# Shaping a nanobody against an archaeal proteasome protein

The target is a proteasome protein from Candidatus Thermoplasmatota: MRVARGLIRLAMEIARNAHPREFLGFLREKDGVVKEIQIIPGTVTTGSSAFFRSIMKPIDFHIVGSIHSHPSGSVEPSPEDLITFSRTGKLHIIVAYPYCEDCWAAYDREGRPVQVELVD

The starting nanobody, numbered sequentially along its chain: QVQLQESGGGLVQPGGSLRLSCSASGSISSISIAGWYRQALGKQRELVANIFRGGSTYYIDSVKGRFTISRDNAKNMVYLQMNSLKPEDTAVYFCNARIISDGYSGDSGPYWGQGTQVTVSS

Co-folded model of the target and the binder:
């Protein structure tokens, strides 16, 4: 999976601005590159899995997965994250405090670590 | 198979130092993301420190300036140097680590050690 470096940098800026709150968004692919984040309104205040259970993923063939932040500093998905991963696509990114350029990890639909190709 | 084994725990007086080690063995290319967690009696396990794939580090506020996480991929080791220890640092310390794997699937893990007791007596 090819991911734009600018997406990672943007995610870190969003996460820093939301800190200590989590943000959650959808990853969007364009022209074979994951390069856009669609922020889910309300998730920047107090993330809630109950809110997420009521949202059906829109029919948008460009949405390929999810991204969210961990103010705790851990890149490990929670059980609730694994539910989100199973419902929202094939690629999932967690960015972790202190939101440095390497402070992230990627996962597949089952929550297994995957590598991505970062592109400019 | 991958196994993690902690060592270096023990009993120490306040102000003392300990160095925890986490040895990764098995079918290992190298360690990518690693961390130290601790669990005090009656409390939830909490992250203490992370070292990320590129070498960036994170520490919780209560240990910042006193603890240092490091990684030696030539030896497949992760360390936690613990200085200026306080009674509040008393806990079982666990390491975890992800192993860099060949091919498409990325890292494997995370794997966890069994834990090592650190006791700081007043």
């Amino acid at each position: 999976m090819r991911v734009a470096r600018g997406l990672i940098r943007l995610a870190m800026e969003i996460a820093r601005n939301a800190h200590p709150r989590e943000f959650l968004g959808f990853l969007r692919e364009k022209d074979g590159v994951v390069k856009e984040i669609q922020i889910i309104p309300g998730t920047v205040t107090t993330g809630s899995s109950a809110f997420f259970r009521s949202i059906m993923k829109p029919i948008d063939f460009h949405i390929v997965g999810s991204i969210h932040s961990h103010p705790s500093g851990s890149v490990e998905p929670s059980p609730e994250d694994l539910i989100t991963f199973s419902r929202t696509g094939k690629l999932h990114i967690i960015v972790a405090y202190p939101y440095c350029e390497d402070c992230w990890a990627a996962y597949d639909r089952e929550g297994r670590p995957v590598q991505v190709e970062l592109v400019d | 198979q991958v196994q993690l084994q902690e060592s270096g725990g023990g009993l120490v007086q306040p102000g003392g130092s300990l160095r925890l080690s986490c040895s990764a063995s098995g079918s290992i290319s190298s360690i990518s993301i690693a961390g130290w967690y601790r669990q005090a009696l009656g409390k939830q396990r909490e992250l203490v420190a992370n070292i990320f794939r590129g070498g960036s580090t994170y520490y919780i506020d209560s240990v910042k300036g006193r603890f240092t996480i490091s990684r030696d991929n030539a030896k497949n080791m992760v360390y936690l140097q613990m200085n200026s220890l306080k009674p509040e640092d008393t806990a079982v310390y666990f390491c975890n680590a992800r192993i860099i794997s060949d091919g498409y699937s990325g890292d494997s893990g995370p794997y966890w050690g069994q834990g090592t007791q650190v006791t700081v007596s007043s």

All structures and effects here come from computation, not from experiment.

## The CDR2 and CDR3 contacts

The first mutant is p.Phe52Leu + p.Thr57Asp + p.Arg98Leu. In CDR2, Phe52 packs against target Val75, Ala96, Asp102 and Cys103, while Thr57 grazes target Pro98. In CDR3, Arg98 forms a salt bridge with target Glu76 and a hydrogen bond with target Tyr107. So changed, the binder is predicted to bind far less readily. No reliable pose emerges, perhaps because two well-connected side chains go at once. The starting sequence remains the working design.

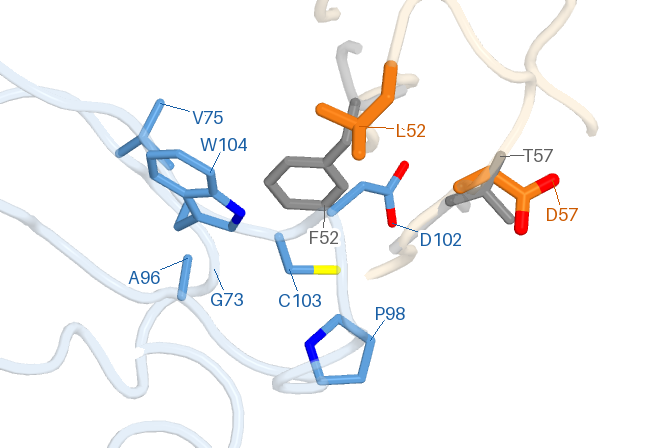
Binder p.Phe52Leu + p.Thr57Asp, laid onto the earlier pose, with old side chains gray, new ones orange and target residues, including Val75, Pro98 and Asp102, blue. Here and below, any dashes link polar atoms that lie close in one sampled model; the description keeps to bonds found in a majority of the models.

Next comes p.Ser56Thr + p.Ser108Met + p.Pro110Leu. Ser56 touches target Cys100 and hydrogen-bonds to Asp102. In CDR3, Ser108 has no steady partner and Pro110 rests on target Glu76. When you put these into the binder, predicted affinity rises, and the mutant becomes the working design. Thr56 keeps only the Cys100 contact, but Met108 reaches target Pro113 and Gln115, and Leu110 also meets Pro113. The added nonpolar packing may outweigh the lost hydrogen bonds, though no single replacement can be credited.

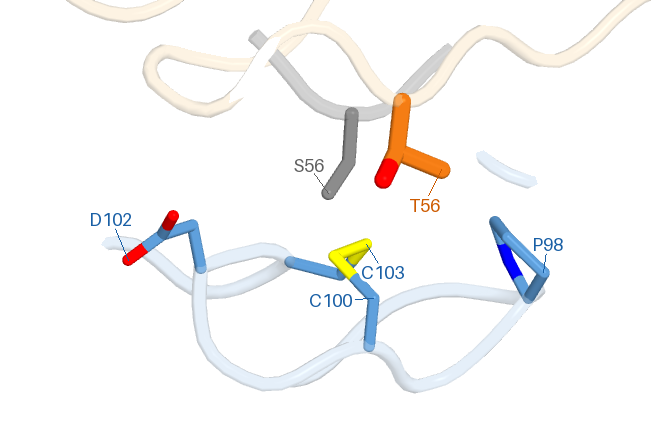
Binder p.Ser56Thr beside target Pro98, Cys100 and Asp102.

In p.Asn50Ile + p.Gly106Ala + p.Gly109Leu, the CDR2 residue Asn50 starts out hydrogen-bonded to the backbone of target Gly73. The backbone of Gly106 bonds to target Gln115, and Gly109 skims Pro113. This variant loses much of its predicted affinity. All three new side chains make only glancing contact, so two hydrogen bonds seem to be surrendered for almost no packing.

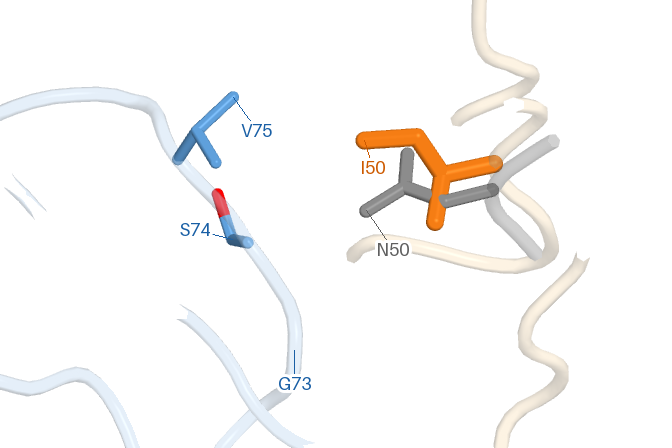
Binder p.Asn50Ile near target Gly73, Ser74 and Val75.

The mutant p.Phe52His + p.Tyr58Ile + p.Gly106Gln alters that glycine and both CDR2 aromatics. Phe52 now lies against target Asp102 and Cys103. Tyr58 hydrogen-bonds to the backbone of target Ser72 and covers Ser72, Gly73, Tyr97 and Pro98. With these replacements, the modelled binder engages the target much less readily. The pose shifts: His52 touches target Cys100 and Cys103, Ile58 keeps only Tyr97 and Pro98, and Gln106 finds no steady partner. New polar contacts elsewhere apparently fail to compensate.

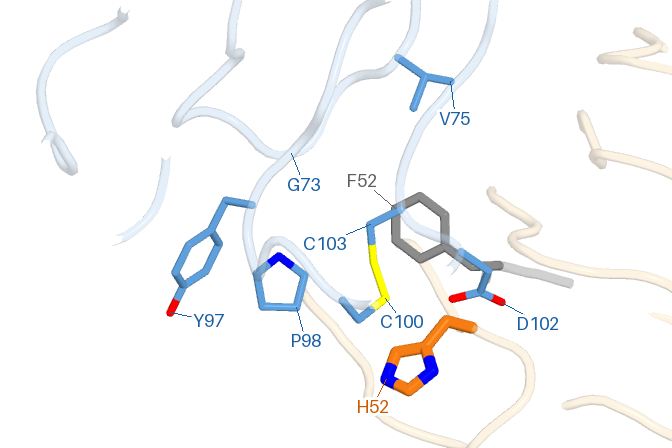
Binder p.Phe52His among target Val75, Cys100, Asp102 and Cys103.

## Position 58 and the surrounding loops

With p.Tyr58Trp, only the tyrosine spanning the target's Ser72 and Tyr97 loops changes. When you make this replacement, predicted affinity falls. Tryptophan still packs against Ser72, Gly73 and Tyr97, but loses Pro98 and the hydrogen bond. A larger ring seems a poor substitute for a well-placed hydroxyl.

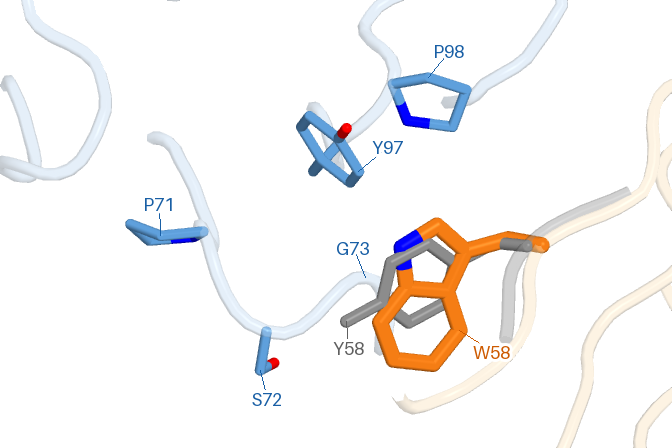
Binder p.Tyr58Trp facing target Ser72, Gly73, Tyr97 and Pro98.

The replacement p.Ser32Asn concerns a CDR1 serine with no lasting target contact. This variant gains predicted affinity and becomes the working design. Asn32 has no steady partner either, so the contacts do not explain the gain.

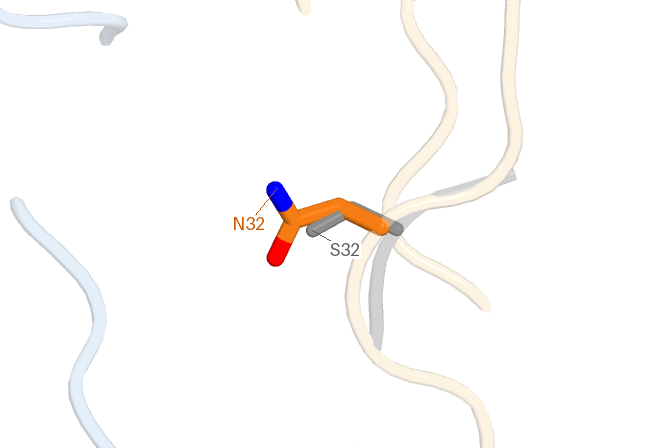
Binder p.Ser32Asn, with no target residue close enough to draw.

Back in CDR2, p.Tyr58Lys exchanges the ring that bonds to target Ser72 for a flexible, positive chain. The binder is now expected to bind less readily. Lysine reaches target Gly73 and Tyr97 but neither Ser72 nor Pro98, probably because a slender chain cannot cover the same surface.

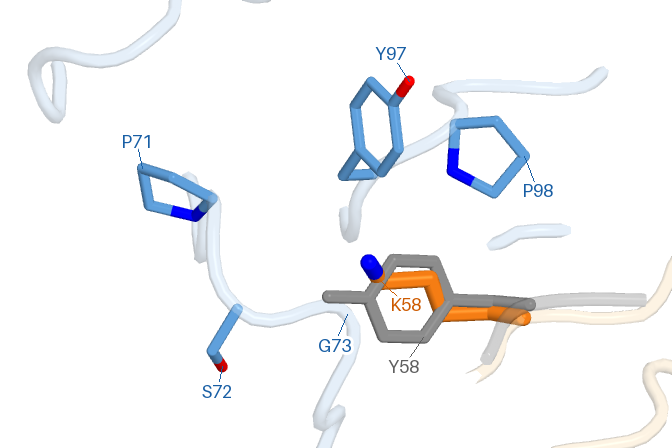
Binder p.Tyr58Lys beside target Ser72, Gly73, Tyr97 and Pro98.

In CDR3, p.Ile100Pro changes a residue that leans on target Gln115. When you introduce the proline, computed affinity drops. That contact survives, but nearby hydrogen bonds to Gln115 rearrange and binder Arg98 leaves target Ala105. Proline's restricted backbone may reshape the loop unfavorably, although the contacts give no clear answer.

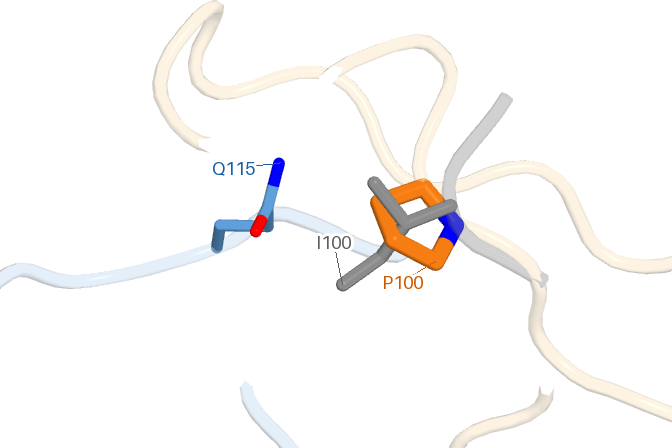
Binder p.Ile100Pro next to target Gln115.

Consider p.Arg53Gln + p.Gly54Tyr + p.Met108Leu. In CDR2, Arg53 packs against target Asp102 and the Gly54 backbone bonds to it, while Met108 lies on target Pro113 and Gln115. The variant suffers a large predicted loss of affinity. Yet Gln53 and Tyr54 both make backbone hydrogen bonds to Asp102, and Leu108 adds target Val114, so the contacts leave this unexplained. Removing a positive charge beside an aspartate, or a glycine from a tight loop, could be costly.

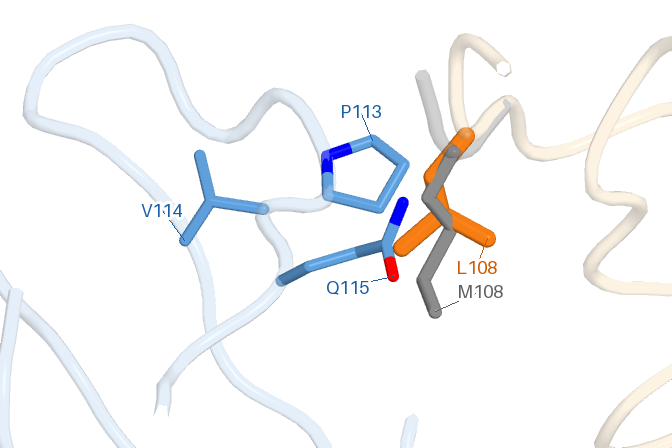
Binder p.Met108Leu against target Pro113, Val114 and Gln115.

With p.Tyr58Asp, a short acid replaces the tyrosine bridging target Ser72 and Tyr97. The binder is predicted to bind far less readily. Aspartate retains target Tyr97 and Pro98 but abandons Ser72 and Gly73. Every substitute at this position loses the Ser72 hydrogen bond, which suggests that tyrosine's reach and hydroxyl work together.

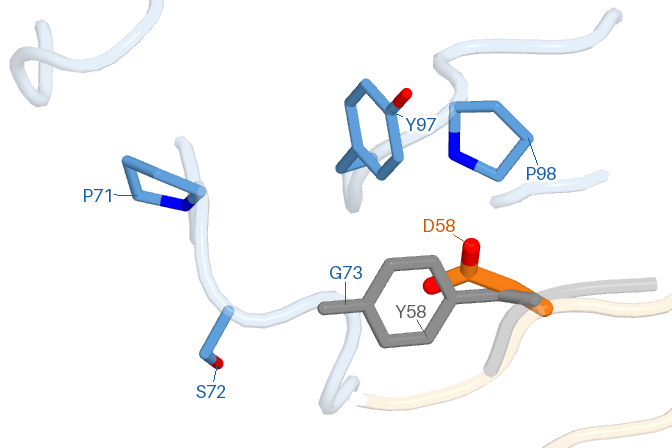
Binder p.Tyr58Asp near target Ser72, Gly73, Tyr97 and Pro98.

## Around target Glu76

The replacement p.Leu110Lys changes a CDR3 leucine resting on target Pro113. When you put lysine here, predicted affinity rises, and this becomes the working design. Lys110 packs against target Glu76 and forms a salt bridge with it, so complementary charge is the likely reason. Other contacts adjust as well: binder Asn96 releases Glu76, while binder Ser101 and Tyr104 take over from Ile100 at target Gln115.

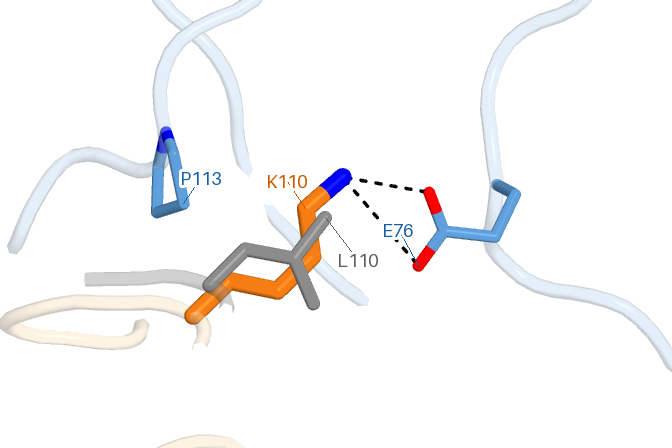
Binder p.Leu110Lys with target Glu76 and Pro113.

Now take p.Arg98Tyr. Arg98 also pairs with target Glu76, packs against Val75 and hydrogen-bonds to Tyr107. The variant keeps about the same predicted affinity, and the working design retains arginine. Tyr98 hydrogen-bonds to both Glu76 and Tyr107 and packs against Val75, Tyr107 and Pro113. At least with Lys110 present, a long side chain with a polar tip seems to suffice without a charge.

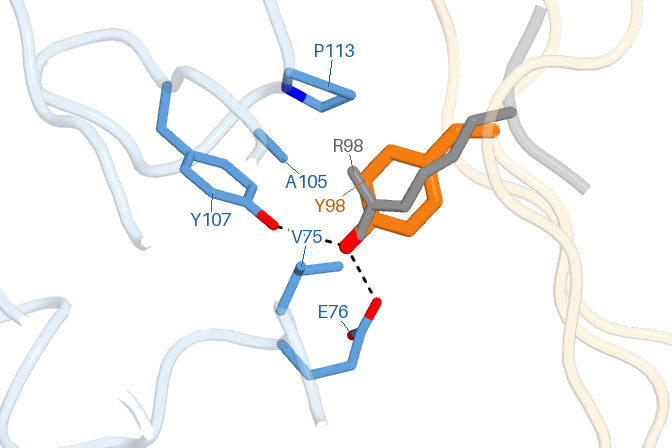
Binder p.Arg98Tyr among target Val75, Glu76, Tyr107 and Pro113.

## CDR3 along the target's 113–118 segment, with CDR2

The mutant p.Arg98Ser + p.Tyr104Leu + p.Gly106Leu changes that same arginine, the tyrosine lying on target Gln115, and a glycine that now only brushes target Trp104 and residues 114–116. The modelled binder binds much less readily. Ser98 and Leu104 have no steady partners, although the Leu106 backbone bonds to Gln115. Serine is probably too short to reach Glu76 and Tyr107, but the other replacements may share the blame.

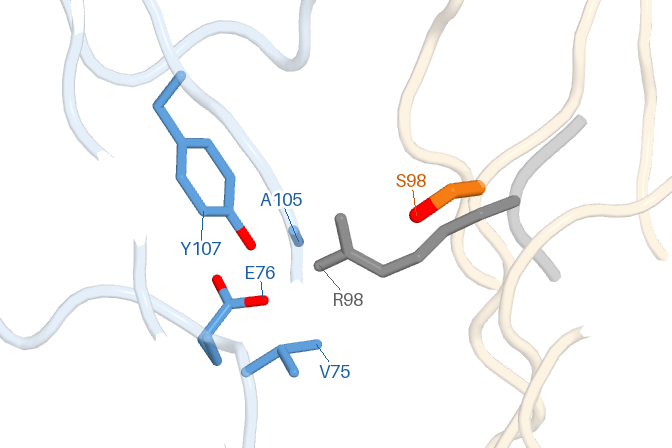
Binder p.Arg98Ser opposite target Val75, Glu76 and Tyr107.

Next is p.Arg53Gln + p.Thr56Ile + p.Ser105Gln. In the working design, Arg53 makes a salt bridge with target Asp102, and Thr56 touches target Pro98 and Cys100. Ser105 packs against target Trp104 and Leu118 and pairs backbone to backbone with Val116. When you combine these replacements, predicted affinity falls steeply. Gln53 scarcely reaches Asp102, Ile56 loses Pro98, and Gln105 loses Trp104 while keeping its other partners. The missing salt bridge and thinner packing plausibly add up.

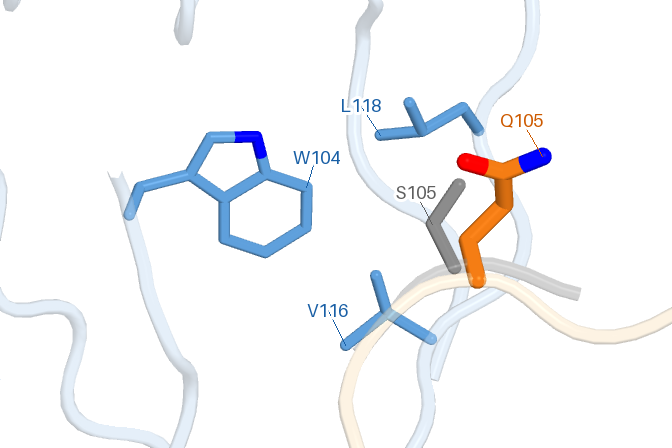
Binder p.Ser105Gln beside target Trp104, Val116 and Leu118.

In p.Phe52His + p.Arg98Met + p.Gly106Leu, the outgoing phenylalanine covers target Cys100, Asp102 and Cys103, the arginine holds Glu76 and Tyr107, and the glycine lies loosely near Gln115. This variant is predicted to lose a great deal of affinity. His52 gains a hydrogen bond to the Asp102 backbone but leaves Cys100, and Leu106 bonds to Gln115 through its backbone. Met98 packs against target Ala105 and Tyr107 without polar bonds, hinting that length alone is insufficient there.

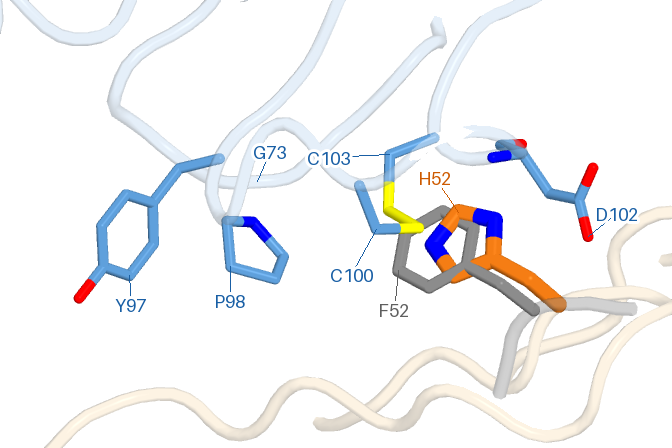
Binder p.Phe52His facing target Cys100, Asp102 and Cys103.

The mutant p.Ile99Pro + p.Tyr104Leu + p.Met108Gly lies wholly within CDR3. Ile99 has no steady partner, whereas Tyr104 and Met108 both pack against target Gln115. So altered, the binder is expected to bind far less readily. Pro99 makes no lasting contact, Leu104 touches target Gln115 and Glu117, and Gly108 hardly meets Gln115. Lost methionine packing and a disturbed loop backbone are both possible causes.

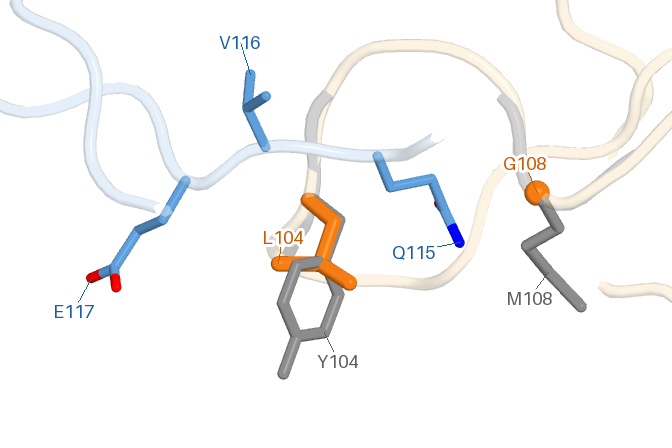
Binder p.Tyr104Leu + p.Met108Gly beside target Gln115, Val116 and Glu117.

## What the target asks of a binder

The best design carries p.Ser32Asn + p.Ser56Thr + p.Ser108Met + p.Pro110Lys relative to the start. It has a confidently modelled interface and is predicted to bind far better.

Its sequence is: QVQLQESGGGLVQPGGSLRLSCSASGSISSINIAGWYRQALGKQRELVANIFRGGTTYYIDSVKGRFTISRDNAKNMVYLQMNSLKPEDTAVYFCNARIISDGYSGDMGKYWGQGTQVTVSS

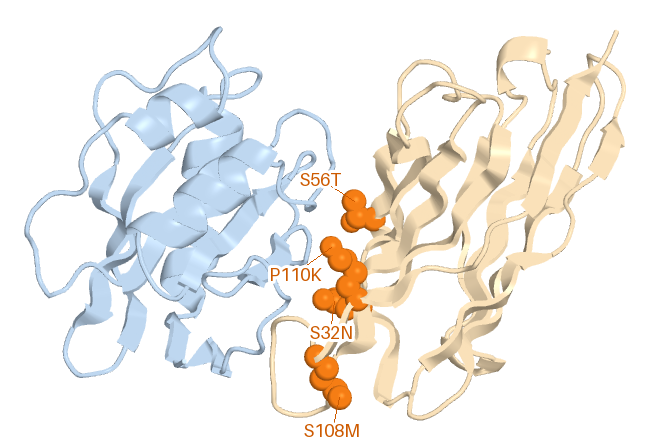
The final complex, with the target pale blue, the binder pale orange and side chains that differ from the start as orange spheres.

The predictions favor tyrosine at binder position 58, bonding to the backbone of target Ser72. Near target Glu76, they favor lysine over leucine at 110, and a long, hydrogen-bonding side chain at 98, either arginine or tyrosine. They also prefer Asn32 to serine, for reasons the contacts do not reveal.

Other preferences are less certain because they rest on combined replacements. In CDR2, they are Asn50 for the target's Gly73 backbone, and an aromatic Phe52, positive Arg53, flexible Gly54 and compact Thr56 around the target's 98–103 loop. In CDR3, they are bulky Tyr104 and Met108 against target Gln115, a small Ser105 pairing with the backbone of target Val116, and glycine at 106.

The predictions discourage replacing Tyr58, especially with aspartate, and putting proline at 100. More tentatively, they argue against short or nonpolar side chains at 98 and against enlarging the loop glycines.